Design review: a minibinder against glycine cleavage system H protein

Target, glycine cleavage system H protein from an unclassified Candidatus Hydrogenedentes (possibly one domain of it): MNPDTLKYTEDHEWIVEQRGLYVVGITEYAVDELGEITFVELPEVGRRLERGEDAAVLESVKAASDVLCPVTGVVAEVNDILEMEPDLINRDTYGKGWILKLKDVNVEEYEELMDSRSYRGYLKTVE

Starting minibinder, 65 residues, and the first parent: SELEELKREFRERFRRGEDVEDIFRELYAYVKKMYFATGSPEGKERYRREMIELLILYQELKALQ

Modelled complex:
């Protein structure tokens, strides 16, 4: 996916709508902070998540980190390849490294999120 | 222990020539089911550890192919 077309959170998640589903992952900034991902704890399909709720847990050689749900919605799919290849998040961060997909999303929350330009500006403030 | 039994089964099926991904998917799916079914933090931690250990074993056996 093209990073310029995604929406972003201050917690370094990305999200984009594709064919009625909202695809969620983490940004390269988050990946660089974590290092090599060694394990991914995925949510159960069908679980309803509120915006800001823990959606997944990533473990790396350095630390564990929560993936926070960017918008309120229902888990429609999880990337179960990550159960065998967690470092796919490092290798293809904005593509095959997606983590979950949401349905029944609060579109107003999605519209409020940062675009790529705003996110790049935000990153300069958190150096 | 349950973990040692899972690992023994994994290695035995691998030695018999079963596809390593198929073995992993079956054993991991069982543990994941238990992880979601348990209500206690201690149980969740045990099953999480089992999932991690199965992944490590998968990676070790995959590298031998």
């Amino acid at each position: 996916m093209n990073p310029d077309t995604l929406k972003y959170t201050e917690d370094h998640e990305w999200i984009v709508e594709q064919r009625g589903l909202y695809v969620v992952g983490i940004t390269e900034y988050a990946v660089d902070e974590l290092g090599e991902i060694t394990f991914v704890e995925l949510p159960e399909v069908g679980r309803r998540l509120e915006r800001g709720e823990d959606a997944a847990v990533l473990e790396s050689v350095k630390a564990a980190s929560d993936v926070l749900c960017p918008v309120t919605g229902v888990v429609a799919e999880v990337n179960d390849i990550l159960e065998m290849e967690p470092d796919l998040i490092n290798r293809d961060t904005y593509g095959k490294g997606w983590i979950l997909k949401l349905k029944d999303v609060n579109v107003e929350e999605y519209e409020e999120l940062m675009d790529s330009r705003s996110y790049r500006g935000y990153l300069k403030t958190v150096e | 222990s349950e973990l040692e039994e899972l690992k023994r089964e994994f290695r035995e099926r691998f030695r018999r020539g079963e596809d390593v991904e198929d073995i992993f998917r079956e054993l991991y799916a069982y543990v994941k089911k238990m992880y979601f079914a348990t209500g206690s933090p201690e149980g969740k931690e045990r099953y999480r550890r089992e999932m991690i250990e199965l992944l490590i074993l998968y990676q070790e056996l995959k590298a031998l192919q």

The H protein carries a lipoyl group that shuttles intermediates between the other enzymes of glycine breakdown. The binding site combines strand residues Thr38, Phe39, Val40, Glu41 and Glu59, loop residues Leu42, Pro43 and Glu44, and helix residues Asp80, Glu83, Met84 and Pro86. It is a patchwork of greasy surface, chiefly Phe39, Met84 and the two prolines, and acidic side chains.

The starting binder meets it with helices 2 and 3. On helix 2, Glu21 and Phe24 sit against Met84, Phe24 and Tyr28 touch Glu83, Lys32 forms a salt bridge with Glu83, Tyr35 hydrogen-bonds to Glu41, and Phe36 covers Pro43 and Glu44. On helix 3, Arg48 pairs with Glu41 and Glu59 while touching Phe39, Met51 and Ile52 also cover Phe39, Leu55 rests on Met84 and Pro86, and Tyr58 reaches Met84. Everything reported below, structures and verdicts alike, is a model's prediction; nothing has been measured in the laboratory.

The first candidate carries I52K, on helix 3. I52K is predicted to make binding weaker, so the parent stays. In the parent, Ile52 lies against the target's Phe39; for Lys52 the model offers no reliable placement. Trading a greasy side chain for a charged one probably costs some hydrophobic contact, but Glu59 is close enough to interest a positive charge, so the cause remains open.

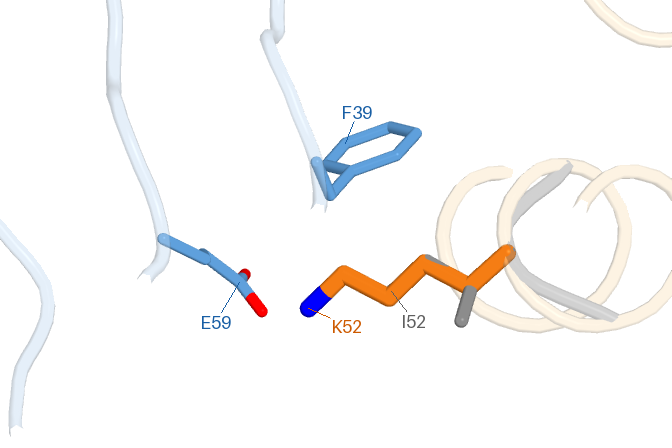
Close-up of I52K laid onto the parent's pose, with the old side chain gray, the new one orange, and target residues Phe39 and Glu59 blue. Dashes in these pictures mark polar contacts in a single prediction; the discussion ignores those that don't recur across predictions.

The next candidate changes helix 3 at L55Q. If L55Q is made, binding to the target is likely to be poorer, and the parent is kept. Leu55 covers Met84 and Pro86, while the model cannot place Gln55 with confidence. The likely reason is polarity: an amide is a poor partner for two greasy target residues.

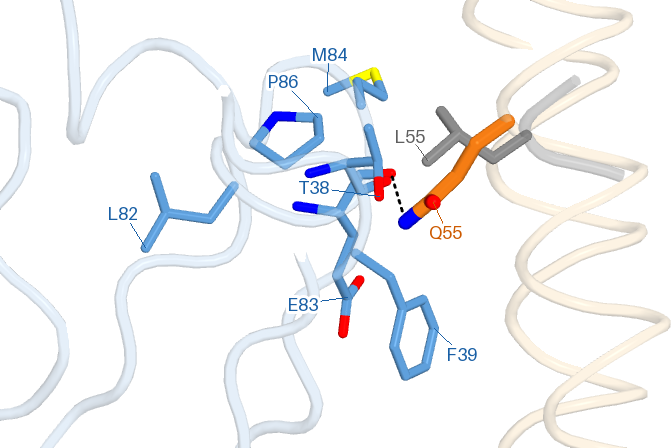
Close-up of L55Q, with target residues Thr38, Phe39, Leu82, Glu83, Met84 and Pro86.

Two mutations come together next: F36Y at the end of helix 2 and M51K on helix 3. Predicted effect on affinity, F36Y with M51K: strongly detrimental. The parent is unchanged. Phe36 had rested on Pro43 and Glu44, and Met51 on Phe39; neither replacement settles into a dependable position. Lys51 brings charge to a greasy contact, which may hurt, but this pair cannot show which mutation matters.

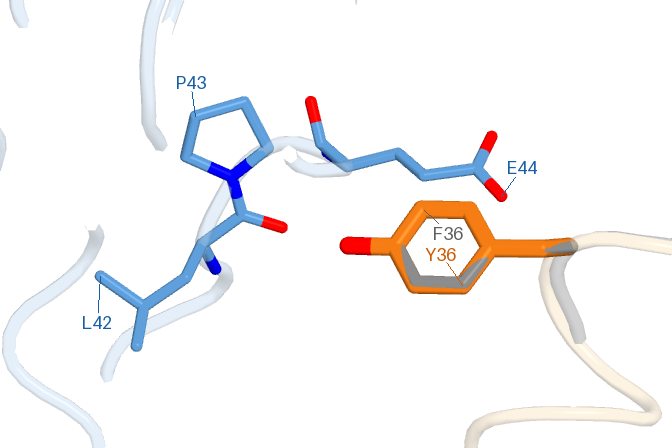
Close-up of F36Y laid onto the parent's pose, with target residues Leu42, Pro43 and Glu44.

F36Y is then tried alone. The F36Y variant, modelled in complex with the target, is seemingly a much weaker binder, and it is not carried forward. So the previous loss does not require M51K, whose own effect stays unknown. Tyrosine keeps the aromatic ring that Phe36 lays on Pro43 and Glu44 and adds only a hydroxyl. With no trustworthy pose for Tyr36, the contacts do not explain so large a drop.

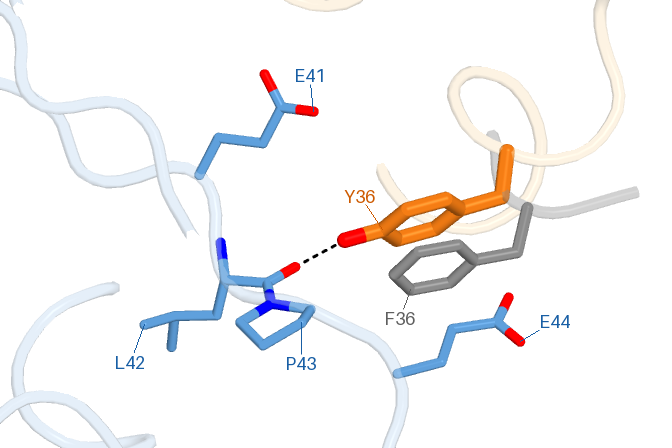
Close-up of F36Y, with target residues Glu41, Leu42, Pro43 and Glu44.

The next candidate combines F36Y with L55Q. Together, F36Y and L55Q are predicted to make binding weaker, and the parent holds. Both native contacts are put at risk, Phe36 on Pro43 and Glu44 and Leu55 on Met84 and Pro86, and neither new side chain is confidently positioned. Each mutation also scored as a loss alone, so nothing here suggests that one rescues the other.

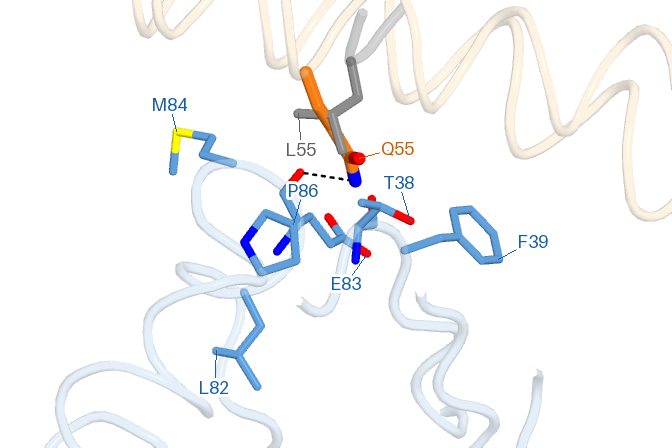
Close-up of L55Q from the F36Y, L55Q pair, with target residues Thr38, Phe39, Leu82, Glu83, Met84 and Pro86.

Position 55 is revisited with L55F. If L55F is made, binding is expected to be poorer, so the parent remains. Phenylalanine is as greasy as the leucine it replaces, which touches Met84 and Pro86, so polarity cannot be the issue. The extra bulk of the ring may not fit, though the model gives no firm pose to confirm it.

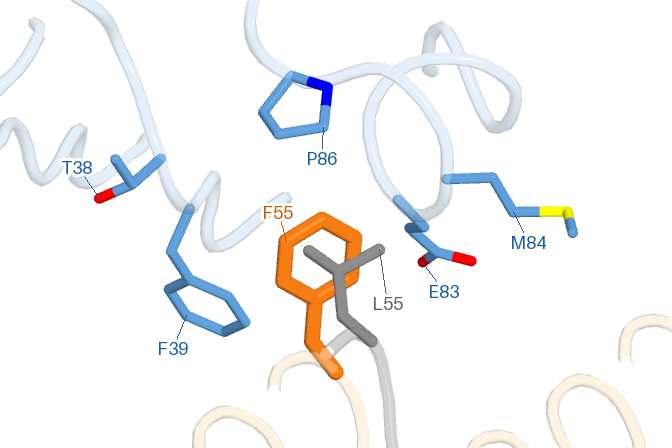
Close-up of L55F, with target residues Thr38, Phe39, Glu83, Met84 and Pro86.

Further along helix 3 comes Q59R. Predicted effect on affinity, Q59R: detrimental. The parent is retained. Gln59 makes no steady contact with the target, and Arg59 has no settled placement either. No lost contact accounts for the result, and it stays unexplained.

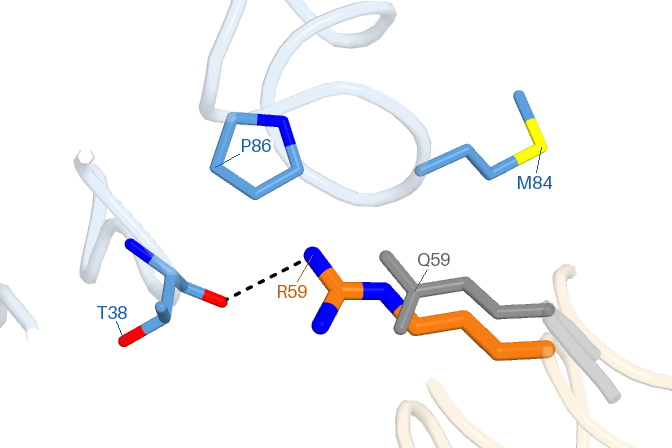
Close-up of Q59R, with target residues Thr38, Met84 and Pro86.

Another helix 3 pair follows, L55Q with E60K. The L55Q, E60K variant, modelled in complex with the target, is seemingly a weaker binder, and it is set aside. Leu55 again gives up its place on Met84 and Pro86 to a polar side chain, a loss already predicted for L55Q alone. Glu60 has no steady target contact to lose, and the pose is too uncertain to show what Lys60 adds.

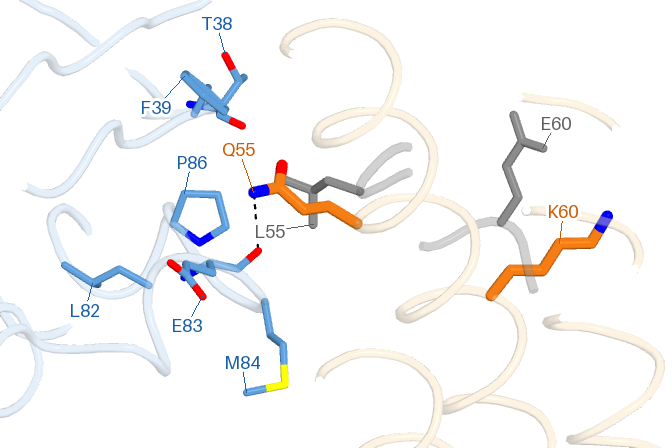
Close-up of L55Q and E60K, with target residues Thr38, Phe39, Leu82, Glu83, Met84 and Pro86.

I52V and Y58H, both on helix 3, are tested together. I52V with Y58H is predicted to make binding much weaker, and the parent stands. Ile52 touches Phe39 and Tyr58 touches Met84; the model commits to no position for either replacement. Valine is a slightly smaller greasy side chain, whereas histidine is a smaller and more polar ring, so Y58H is the more drastic change, but the pair does not separate them.

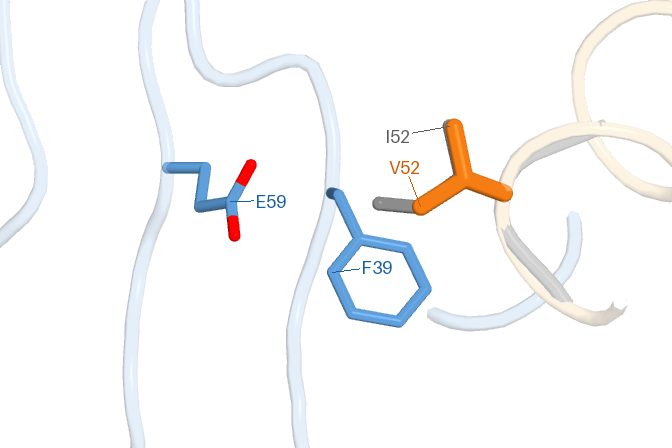
Close-up of I52V laid onto the parent's pose, with target residues Phe39 and Glu59.

The next candidate joins F36Y on helix 2 to I52K on helix 3. If F36Y and I52K are made together, binding is likely to be better, and this design becomes the new parent. Tyr36 now hydrogen-bonds to the backbone of Leu42 and keeps touching Glu44, while Lys52 still covers Phe39 and adds a salt bridge with Glu59. Each mutation alone was predicted to be harmful, so the benefit seems to belong to the pair. These new polar contacts may contribute, but they do not show why both changes are needed.

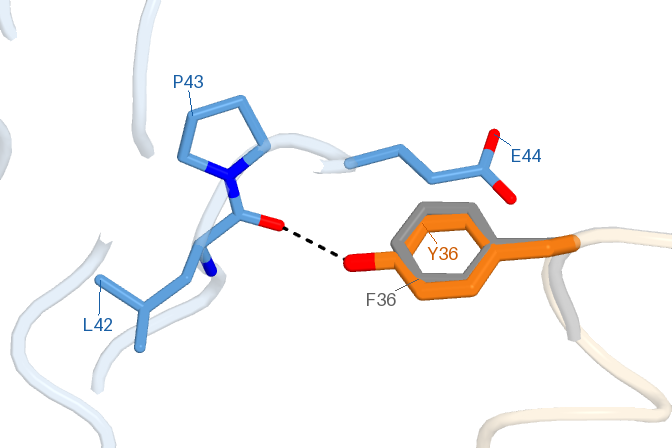
Close-up of F36Y from the F36Y, I52K pair, with target residues Leu42, Pro43 and Glu44.

On this parent, helix 3 receives R48M and Y58M. Predicted effect on affinity, R48M with Y58M: none to speak of. The parent is not replaced. Arg48 loses its salt bridges with Glu41 and Glu59, but Met48 lies against Phe39 and Glu41; Met58 keeps the contact with Met84 that Tyr58 had. Greasy contact may offset the lost charge pairing.

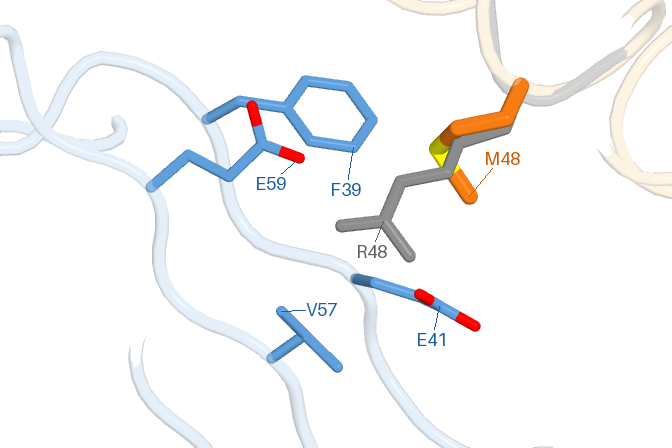
Close-up of R48M, with target residues Phe39, Glu41, Val57 and Glu59.

Near the start of helix 2 comes E21L. The E21L variant, modelled in complex with the target, is seemingly a much weaker binder, and the parent is kept. Glu21 sits against Met84, where a greasy leucine might look like an improvement. Leu21 has no dependable pose, and the contacts do not explain the loss.

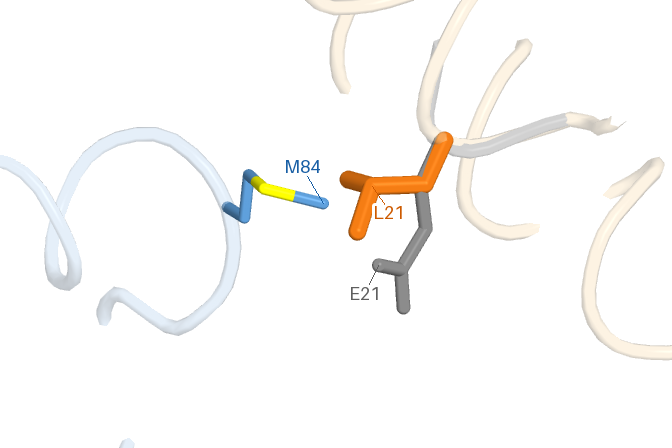
Close-up of E21L laid onto the parent's pose, with target residue Met84.

Y35L changes the far end of helix 2. Y35L is predicted to make binding much stronger, and it is carried forward as the new parent. Tyr35 both hydrogen-bonds to Glu41 and touches it; Leu35 keeps only the touch, and Arg48 also loses its salt bridge with Glu59. Since the listed contacts shrink, they do not explain the gain. Leucine's smaller size may ease the fit, but that is only an inference.

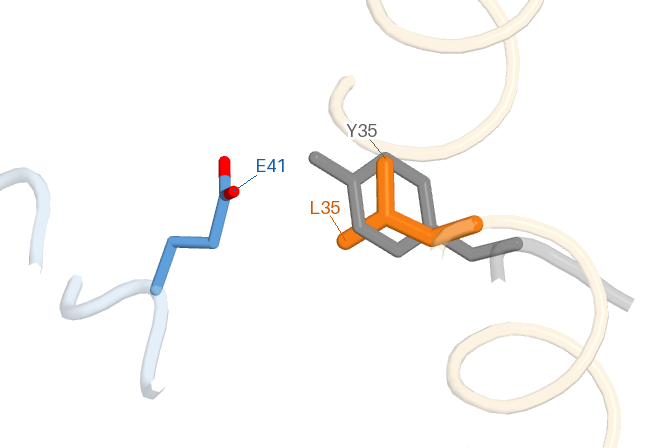
Close-up of Y35L, with target residue Glu41.

Now Y36L on helix 2 is paired with L55V on helix 3. If Y36L and L55V are made, binding is likely to be poorer, and the parent stays. Leu36 loses the hydrogen bonds to the backbone of Leu42 and Pro43 and touches only Glu44. Val55 keeps Pro86 but exchanges Met84 for Phe39. Arg25 gains contacts with Asp80 and Glu83, while Leu35 comes away from Glu41. The lost hydrogen bonding is a plausible cost, though the two mutations are not separated.

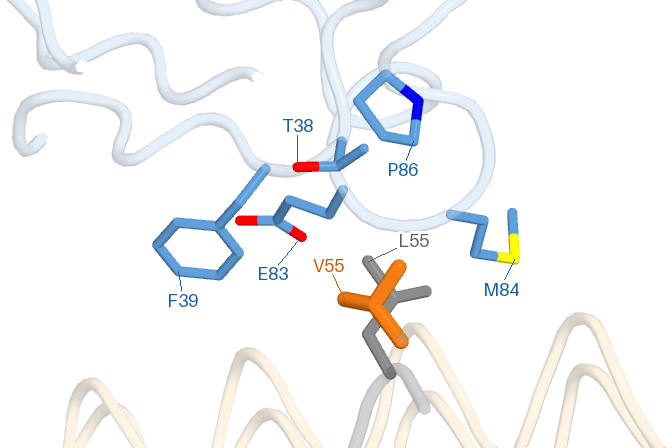
Close-up of L55V from the Y36L, L55V pair, with target residues Thr38, Phe39, Glu83, Met84 and Pro86.

Two helix 2 mutations follow: Y28L, and L35Y, which restores the original tyrosine. Predicted effect on affinity, Y28L with L35Y: strongly detrimental. The parent is unchanged. Tyr28 touches Glu83 and Leu35 touches Glu41, but neither replacement is placed reliably. Undoing Y35L could account for much of the loss, given its earlier predicted benefit; the share due to Y28L is unknown.

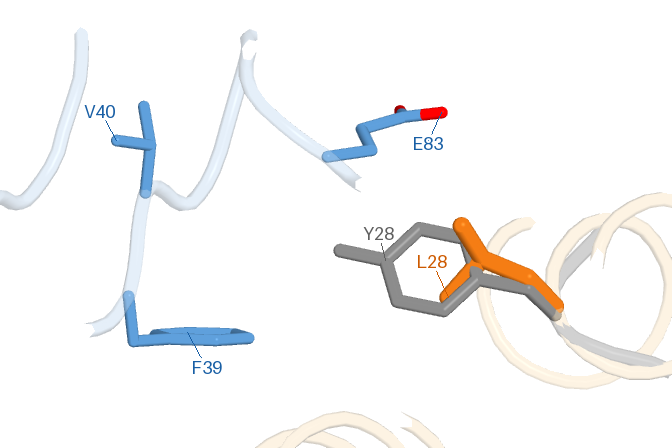
Close-up of Y28L laid onto the parent's pose, with target residues Phe39, Val40 and Glu83.

The last candidate combines Y28E on helix 2 with K52S on helix 3. The Y28E, K52S variant, modelled in complex with the target, is seemingly a much weaker binder, and it is not adopted. Tyr28 touches Glu83, and Lys52 covers Phe39 while pairing with Glu59; the replacements have no trustworthy pose. Charge is the likely problem: Glu28 would put a negative group near an acidic residue, and Ser52 cannot form the salt bridge.

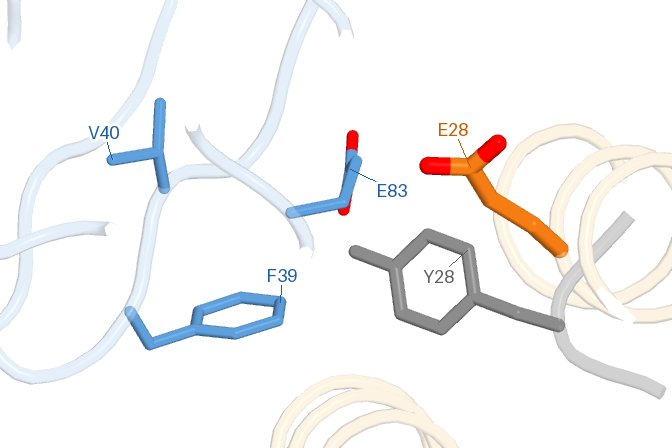
Close-up of Y28E, with target residues Phe39, Val40 and Glu83.

The overall best is therefore the parent carrying Y35L, F36Y and I52K, predicted to bind far better than the starting design, with a confidently modelled interface: SELEELKREFRERFRRGEDVEDIFRELYAYVKKMLYATGSPEGKERYRREMKELLILYQELKALQ

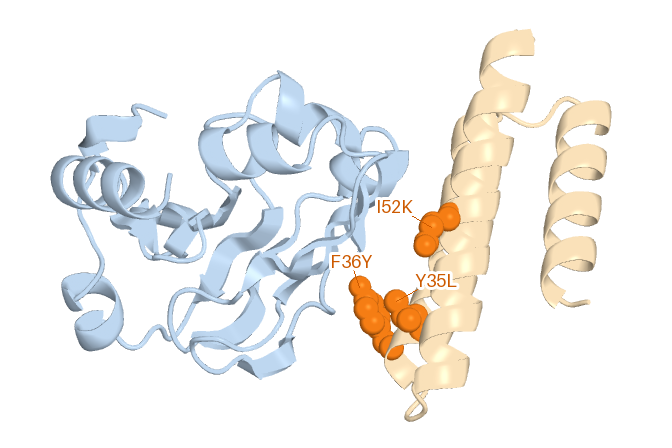
The whole final complex, with the target pale blue, the binder pale orange, and the side chains that differ from the start shown as orange spheres.

For this target, the predictions favor a binder that covers the greasy patches and answers the surrounding acids. Position 55 wants leucine against Met84 and Pro86: glutamine and phenylalanine each look worse alone, and valine did no better in a pair. Positions 36 and 52 should be treated as a unit, with a tyrosine that can hydrogen-bond to the Leu42 and Pro43 backbone and a lysine that covers Phe39 and reaches Glu59. Either change alone on the starting design is predicted to hurt. Position 35 favors a compact, greasy leucine beside Glu41 over tyrosine.

Keep Glu21, although its contact does not show why it matters. Keeping Tyr28 near Glu83 is sensible too, but both of its replacements came with a second mutation. Arg48 and Tyr58 seem to tolerate methionine when changed together; histidine at 58 was tested only within a losing pair. Met51 covers Phe39, and lysine there remains unresolved. Phe24 and Lys32 contact the helix around Glu83 and Met84 but were never varied, so their importance is assumed. Avoid placing negative charge toward the acidic residues or polar groups against Met84 and Pro86, and do not assume that positions without steady contacts, such as Gln59, are free to change.